# Fitting a nanobody to the strands and loop of a RimI-like acetylase

The site on this ribosomal protein S18 acetylase RimI-like enzyme from Erwiniaceae poses a mixed chemical problem. Strands bearing aromatic and polar side chains lie beside a proline-containing loop and an acidic helix, so a binder must cover nonpolar surface without stranding polar groups away from water.

Target sequence: MTLILREARQSDVSLLSELGVSTYTHHFKQYWTHREELDEFLKQEYSLQVIESSLTDPSAGWYVVETSFPIGFVKVIWRCSIPGTPLQGTLLKKLYLSEGSTGKNYGQLIFDEVAEMAKERGSDFLWLEVLKENTRARRFYERQGMTFIRDNFYNTATQNVTVHVLGMNL

The starting binder, a 115-residue nanobody: QVQLQESGGGLVQPGGSLRLSCAASGSLTDAGFLGWYRQPPGKQREWVATIDIRDNIEYADSVKGRFAISRDNAKNTVYLQMNDLKPEDTAVYYCNAKSIGGESWGQGTQVTVSS

Computed backbone of the complex, before any changes:
Amino acid sequence: MTLILREARQSDVSLLSELGVSTYTHHFKQYWTHREELDEFLKQEYSLQVIESSLTDPSAGWYVVETSFPIGFVKVIWRCSIPGTPLQGTLLKKLYLSEGSTGKNYGQLIFDEVAEMAKERGSDFLWLEVLKENTRARRFYERQGMTFIRDNFYNTATQNVTVHVLGMNL
Amino acid sequence: QVQLQESGGGLVQPGGSLRLSCAASGSLTDAGFLGWYRQPPGKQREWVATIDIRDNIEYADSVKGRFAISRDNAKNTVYLQMNDLKPEDTAVYYCNAKSIGGESWGQGTQVTVSS
């Protein structure tokens, strides 16, 4: 199957909202103690209005991942500082595939395409944040050549959250 | 996403001081990083200072010892005290909040340091 990353358009708003909610819930529901906090997070990240607005933002890139049909999506921020440092690069903000997409190398193909797009835009550094508890994702990114940079700490209303910042030179 | 609004900019002579404020529309207690950035005329935006949720503070080398970042969670406000200002500190200053779900920027406040 041929896999492509297609730049999202305003006609994709509903698709991205549905994919965002379904993929995040499938992969991350277990990390949320209170369902109400998860529901509010999903609204803030994937509501139709939020996605519509984000698609007009030139600092962000949204891509639909397709085979014969949409199977996931990617969001990047092209020039983004690592907090608390002078370092700046392309942030891989979101990379999510639907549960039914089983090919082991889809994630690698998508990651490689993101890295190439970042290089073409003049970026020399790619970075991301991954939940400390998500060891499977961390191992995947380390296999792509990413290395640990630092921990970042966040809160929700009821939870303390630690993420690992991983990065690589391009 | 919280909305951020900066204030306190203005014109000041070299060696002077200014205090910038950044009012948030909601709670700042869940922001992982609160910070200040600046964009000098004709240049790209650059990092100035950050305070994290554990009160760890970092400064850019160019402002260390002269600037102080602080926050007041009860007032949902971030501050930047700027002392011993130099012409090279002239810029639009932006407040930034970064949480697990996203990032918010203020609209900026102009600081001009000239004789």

All structures here are predicted, and effects on binding are computed from them rather than measured. Numbering is sequential along each chain, not an antibody scheme, and residues are the binder's unless marked as the target's. Each variant is built on the template, the best design so far.

## G32→W + K98→F + I100→L

Modeling suggests that, upon G32→W + K98→F + I100→L, the binder loses much of its affinity. In the template, G32 of CDR1 grazes target F153 and Y154, while in CDR3, K98 rests on target P83 and I100 on target Y154 and V161. The variant has no reliable pose. Tryptophan may crowd the strand, but the changes cannot be separated, and none is kept.

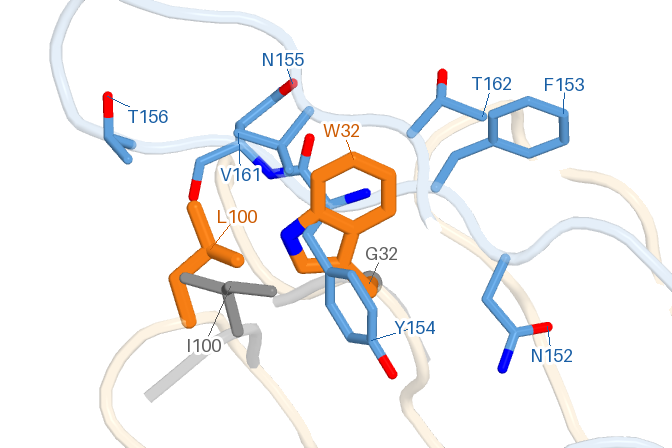
I100→L and G32→W are laid onto the template's pose near target F153, Y154 and V161, with old side chains gray, new ones orange and target residues blue. Each close-up shows one of several predicted models, with close polar atoms joined by dashes; the description keeps to bonds found in a majority of the models.

## F33→L + I100→F + G101→R + E103→L

Here F33→L + I100→F + G101→R + E103→L lowers predicted binding. F33 normally lies against target P83, N152 and Y154, whereas G101 and E103 only skim the surface. Removing that ring or enlarging CDR3 could spoil the fit, but no dependable pose shows which. The template stands.

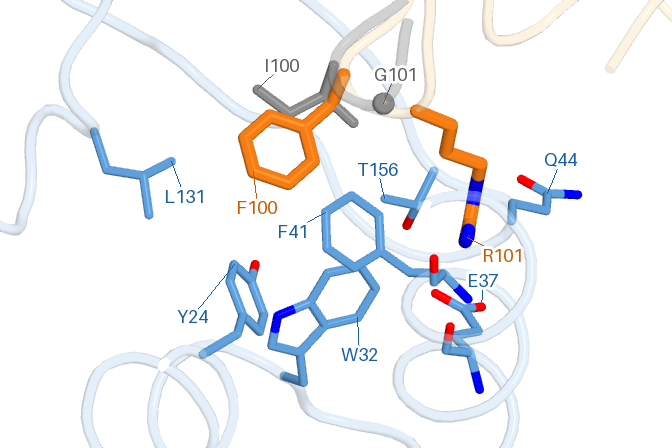
I100→F and G101→R are laid onto the template's pose near target W32, F41 and Q44.

## T29→F

With T29→F, the binder is expected to bind far more readily. T29 only brushes target N155, and the phenylalanine finds no consistent partner. However, the backbones of D30 and A31 gain hydrogen bonds to target N155, while framework Y37 leaves target S81. The benefit may be indirect, through the shape of CDR1. This variant becomes the template.

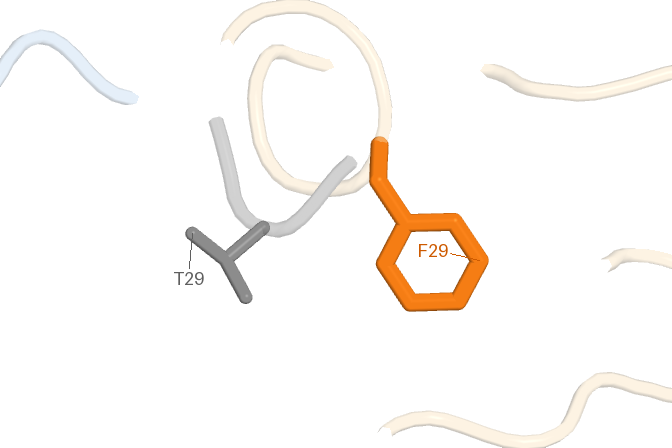
T29→F is shown with the old binder laid onto the new pose and no target residue close enough to draw.

## G101→L

Modeling suggests that G101→L costs affinity. Glycine lies lightly against target E45 and K93; leucine reaches target F41 and Q44 on the helix, but D30 loses its hydrogen bond to target N155. The added packing may come at the expense of CDR1's seating, and the change is dropped.

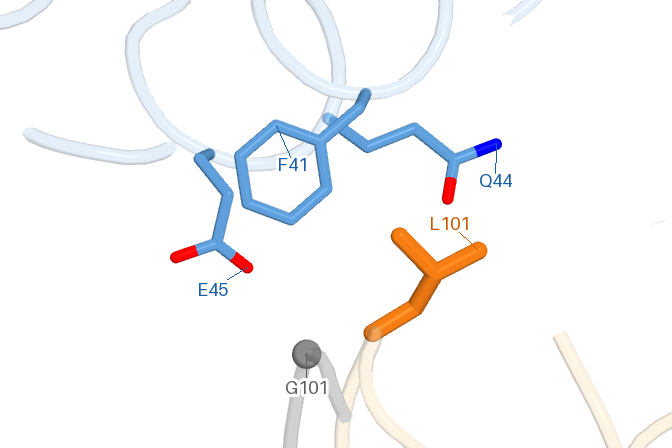
G101→L is shown beside target F41, Q44 and E45.

## G32→A

Here G32→A sharply lowers predicted binding. One added methyl group beside target F153 and Y154 leaves no credible pose. The position probably lacks room for a side chain or needs a backbone conformation that favors glycine. G32 stays.

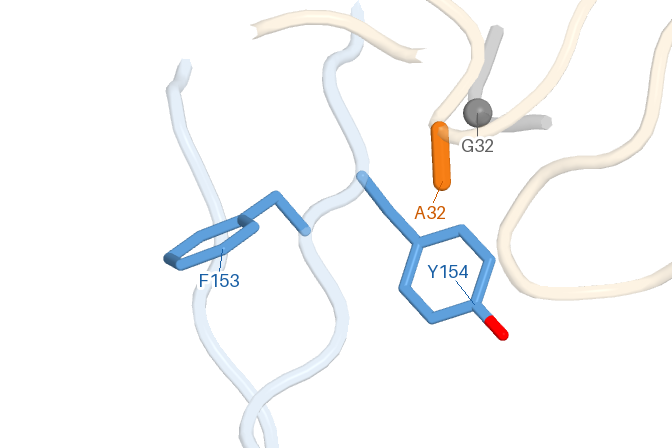
G32→A is shown beside target F153 and Y154.

## A31→I + D52→N + S99→A

Carrying A31→I + D52→N + S99→A, the binder is expected to bind far less readily. In the template, A31 pairs backbone to backbone with target N155, D52 of CDR2 skims target F153, and S99 skims target Y154. The variant cannot be placed reliably, and these contacts do not explain why. The template is unchanged.

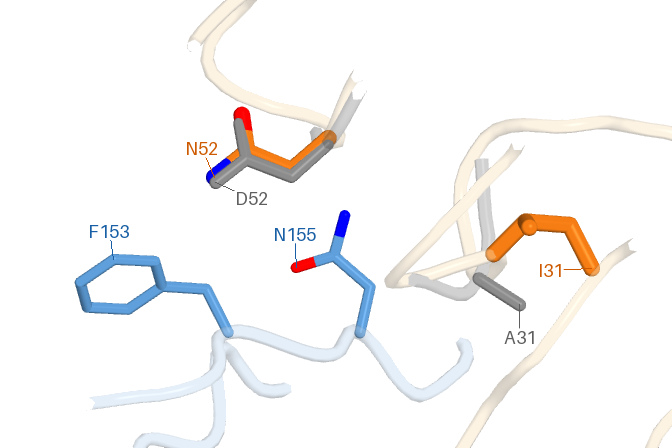
D52→N and A31→I are laid onto the template's pose near target F153 and N155.

## G32→Q + D52→E + K98→E + I100→N

Modeling suggests a large loss of affinity upon G32→Q + D52→E + K98→E + I100→N. The binder adopts a different pose, with positions 98 and 100 giving up target P83 and Y154. E52 forms a salt bridge with target R143, and E98 forms one with target R139 while hydrogen-bonding to target T135. These polar pairs apparently cannot replace the original fit, and the variant is set aside.

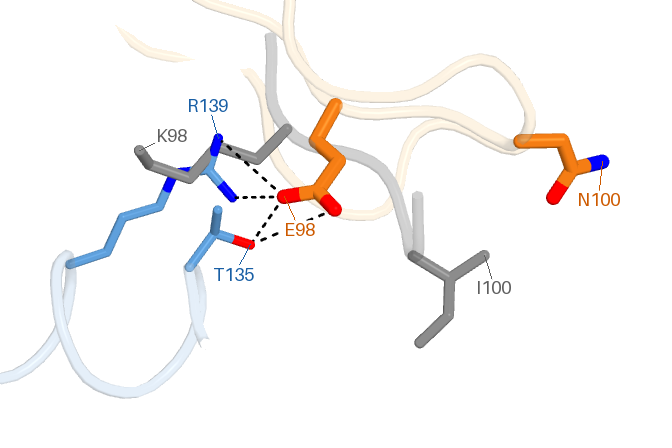
K98→E and I100→N are shown with target T135 and R139, the old binder laid onto the new pose.

## D30→N + G32→A + I100→H + G101→H

Here D30→N + G32→A + I100→H + G101→H greatly lowers computed binding. No trustworthy pose remains. G32→A, already damaging alone, may be sufficient cause, though replacing the isoleucine on target Y154 with a more polar ring could contribute. Nothing carries forward.

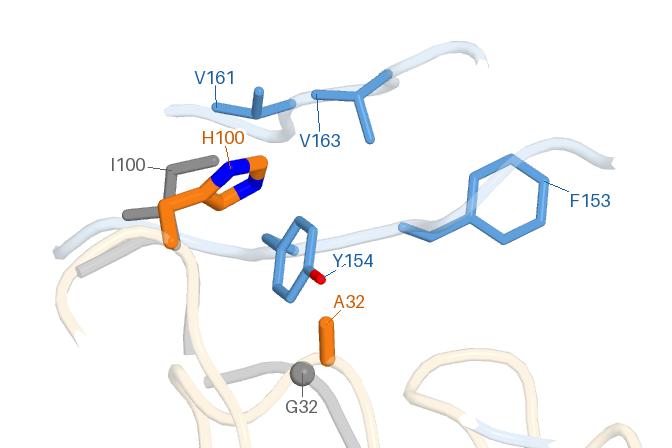
I100→H and G32→A are laid onto the template's pose near target F153, Y154 and V161.

## I100→L

With I100→L alone, the binder is predicted to bind more readily. Leucine keeps the contact with target Y154 and adds target W32 and F41. Moving the branch one carbon outward seems to fit this aromatic cluster better at no cost in size. It also suggests that leucine was not the problem in the first variant. L100 enters the template.

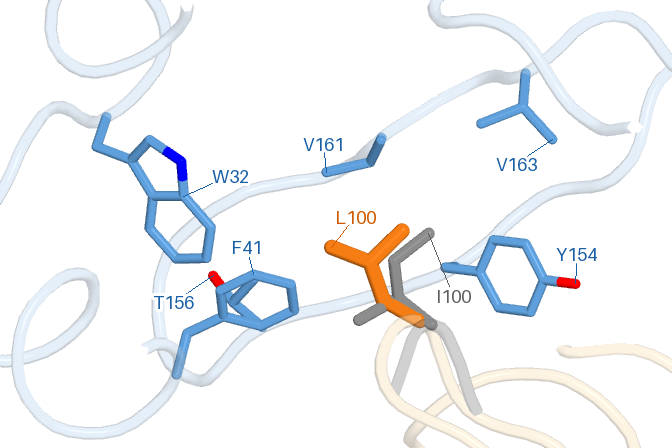
I100→L is shown among target W32, F41, Y154 and V161.

## I53→V + E58→Y + K98→W

Modeling suggests that, upon I53→V + E58→Y + K98→W, the binder gains affinity. Where lysine meets only target P83 and Y154, W98 also covers target C80, L91 and W127 and hydrogen-bonds to target Y154. A broad ring plausibly suits this largely nonpolar patch better than a charge. In CDR2, Y58 keeps target G84 and adds packing and a hydrogen bond with target R150, while V53 holds target F153 and N155 but releases Y154. No single change can be credited, and all three are kept.

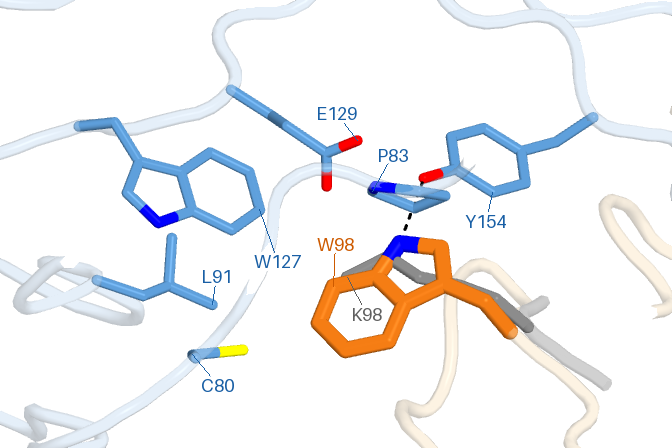
K98→W is shown against target C80, P83, L91, W127 and Y154.

## S99→T

Here S99→T lowers predicted binding. Either residue merely grazes target Y154, but D30 and A31 lose their hydrogen bonds to target N155. F33 trades target Y154 for R150, and T50 gains a hydrogen bond to the backbone of target G84. The added branch may shift CDR1 away from the strand. The template keeps serine.

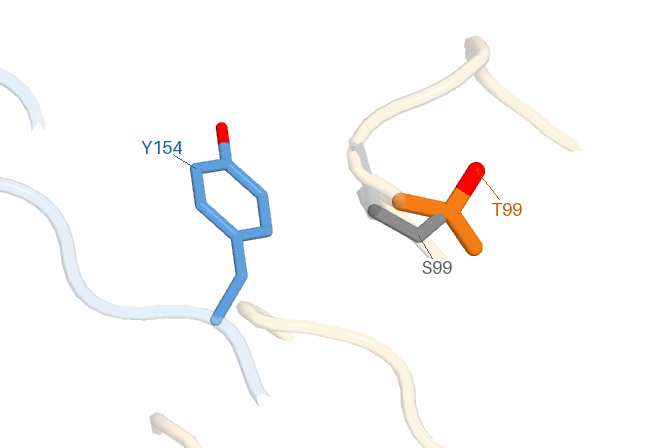
S99→T is shown beside target Y154.

## F33→A + N56→F + L100→A

Given F33→A + N56→F + L100→A, the binder is expected to bind much less readily. The alanines remove side chains that together cover target P83, N152, Y154 and V161, while N56 has only slight contact with target F153. No reliable pose emerges; lost packing is a likely but unproven cause. The variant is dropped.

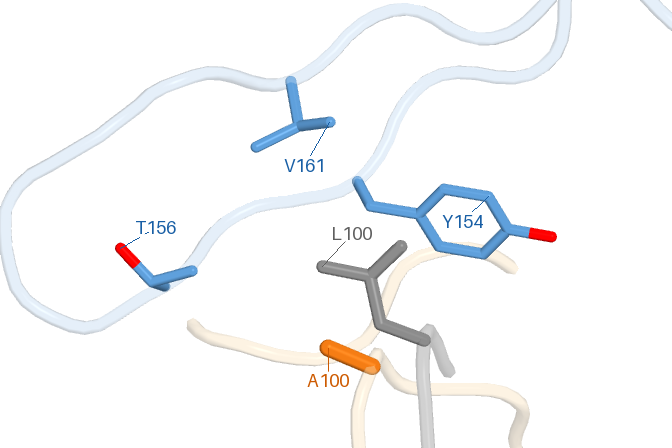
L100→A is laid onto the template's pose near target Y154, T156 and V161.

## D30→G + A31→I + S99→T

Modeling suggests that D30→G + A31→I + S99→T improves affinity. G30 and I31 both hydrogen-bond backbone to backbone with target N155, and F29 now settles against target W32, E37 and E40. F33 loses target Y154, and L100 loses target V161. Both A31→I and S99→T appear in earlier losing variants, so context matters; perhaps glycine lets CDR1 adjust to them. All three join the template.

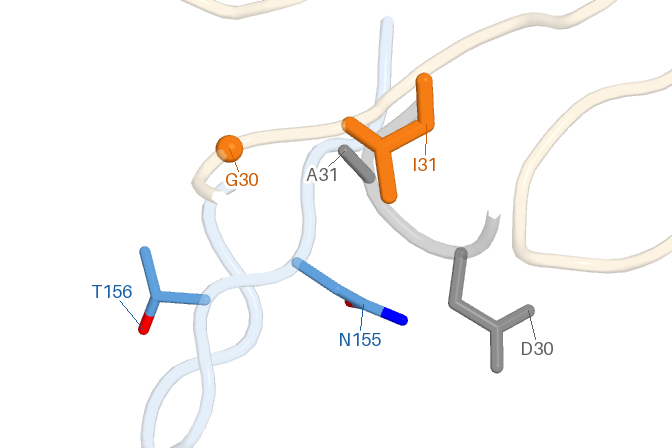
A31→I and D30→G are shown beside target N155 and T156.

## L28→I + F33→D + D55→G + G101→P

Here L28→I + F33→D + D55→G + G101→P raises predicted binding. D33 still touches target P83 and replaces the ring's packing on target R150 with a salt bridge. P101 meets target Q44, while I28 and G55 have no lasting partners. Y37 regains target S81 and T50 reaches target P83, although G30 loses its bond to target N155 and W98 leaves target Y154. Charge pairing is a plausible explanation, but it is not isolated. All four changes carry forward.

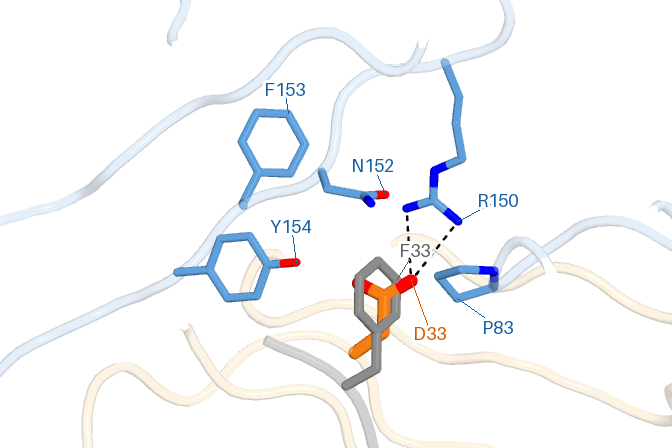
F33→D is shown near target P83, R150 and N152.

## S27→M + F29→L + G32→P

With S27→M + F29→L + G32→P, the binder is predicted to bind far less readily. M27 loses serine's hydrogen bond to target Q44, and L29 keeps the helix but loses target W32 and T156. P32 makes no steady contact, and neighboring D33 parts from target P83 and R150, suggesting that proline distorts CDR1. New packing by I28 and L100 evidently does not compensate, and the template stands.

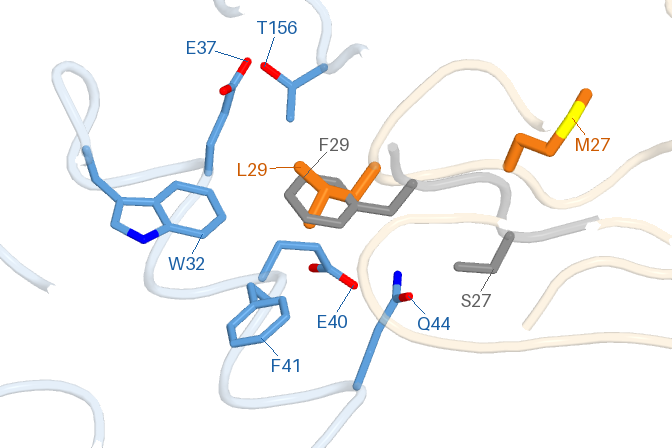
F29→L and S27→M are shown near target W32, E37, E40, F41 and Q44.

## The resulting design

The best design combines L28→I + T29→F + D30→G + A31→I + F33→D + I53→V + D55→G + E58→Y + K98→W + S99→T + I100→L + G101→P. It is predicted to bind far better than the start, with a confidently modeled interface.

Final sequence: QVQLQESGGGLVQPGGSLRLSCAASGSIFGIGDLGWYRQPPGKQREWVATIDVRGNIYYADSVKGRFAISRDNAKNTVYLQMNDLKPEDTAVYYCNAWTLPGESWGQGTQVTVSS

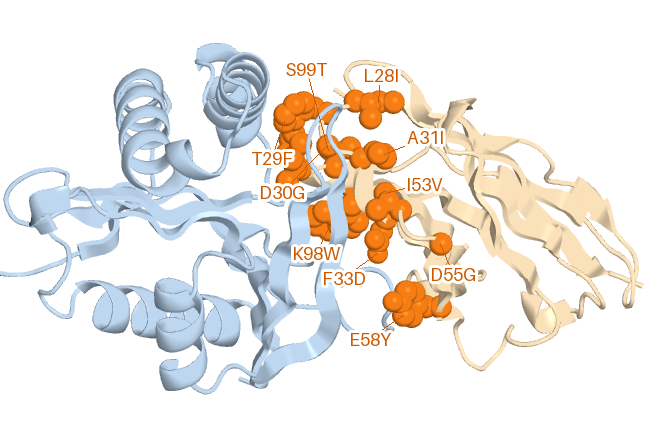
The final complex shows the target in pale blue and the binder in pale orange, with side chains that differ from the start as orange spheres.

## What this target wants

The predictions favor large nonpolar side chains at three places: F29 against target W32 and the helix, W98 over target C80, P83, L91 and W127, and L100 against target F41 and Y154. Y37, W47, T50 and Y58 cover the target loop from S81 to P86, while V53 and R54 rest on target F153. The favored polar links are CDR1 backbone pairing with target N155 and, less certainly, an acidic residue at 33 facing target R150.

The models argue against replacing G32, since every variant that does so fares far worse, though only alanine is tested alone. They also disfavor leucine at 101 and, within combined changes, small, polar or aromatic residues at 100. Positions 31 and 99 appear to depend on their surroundings. A new contact is worth weighing against what it displaces, especially CDR1's backbone bonding to target N155.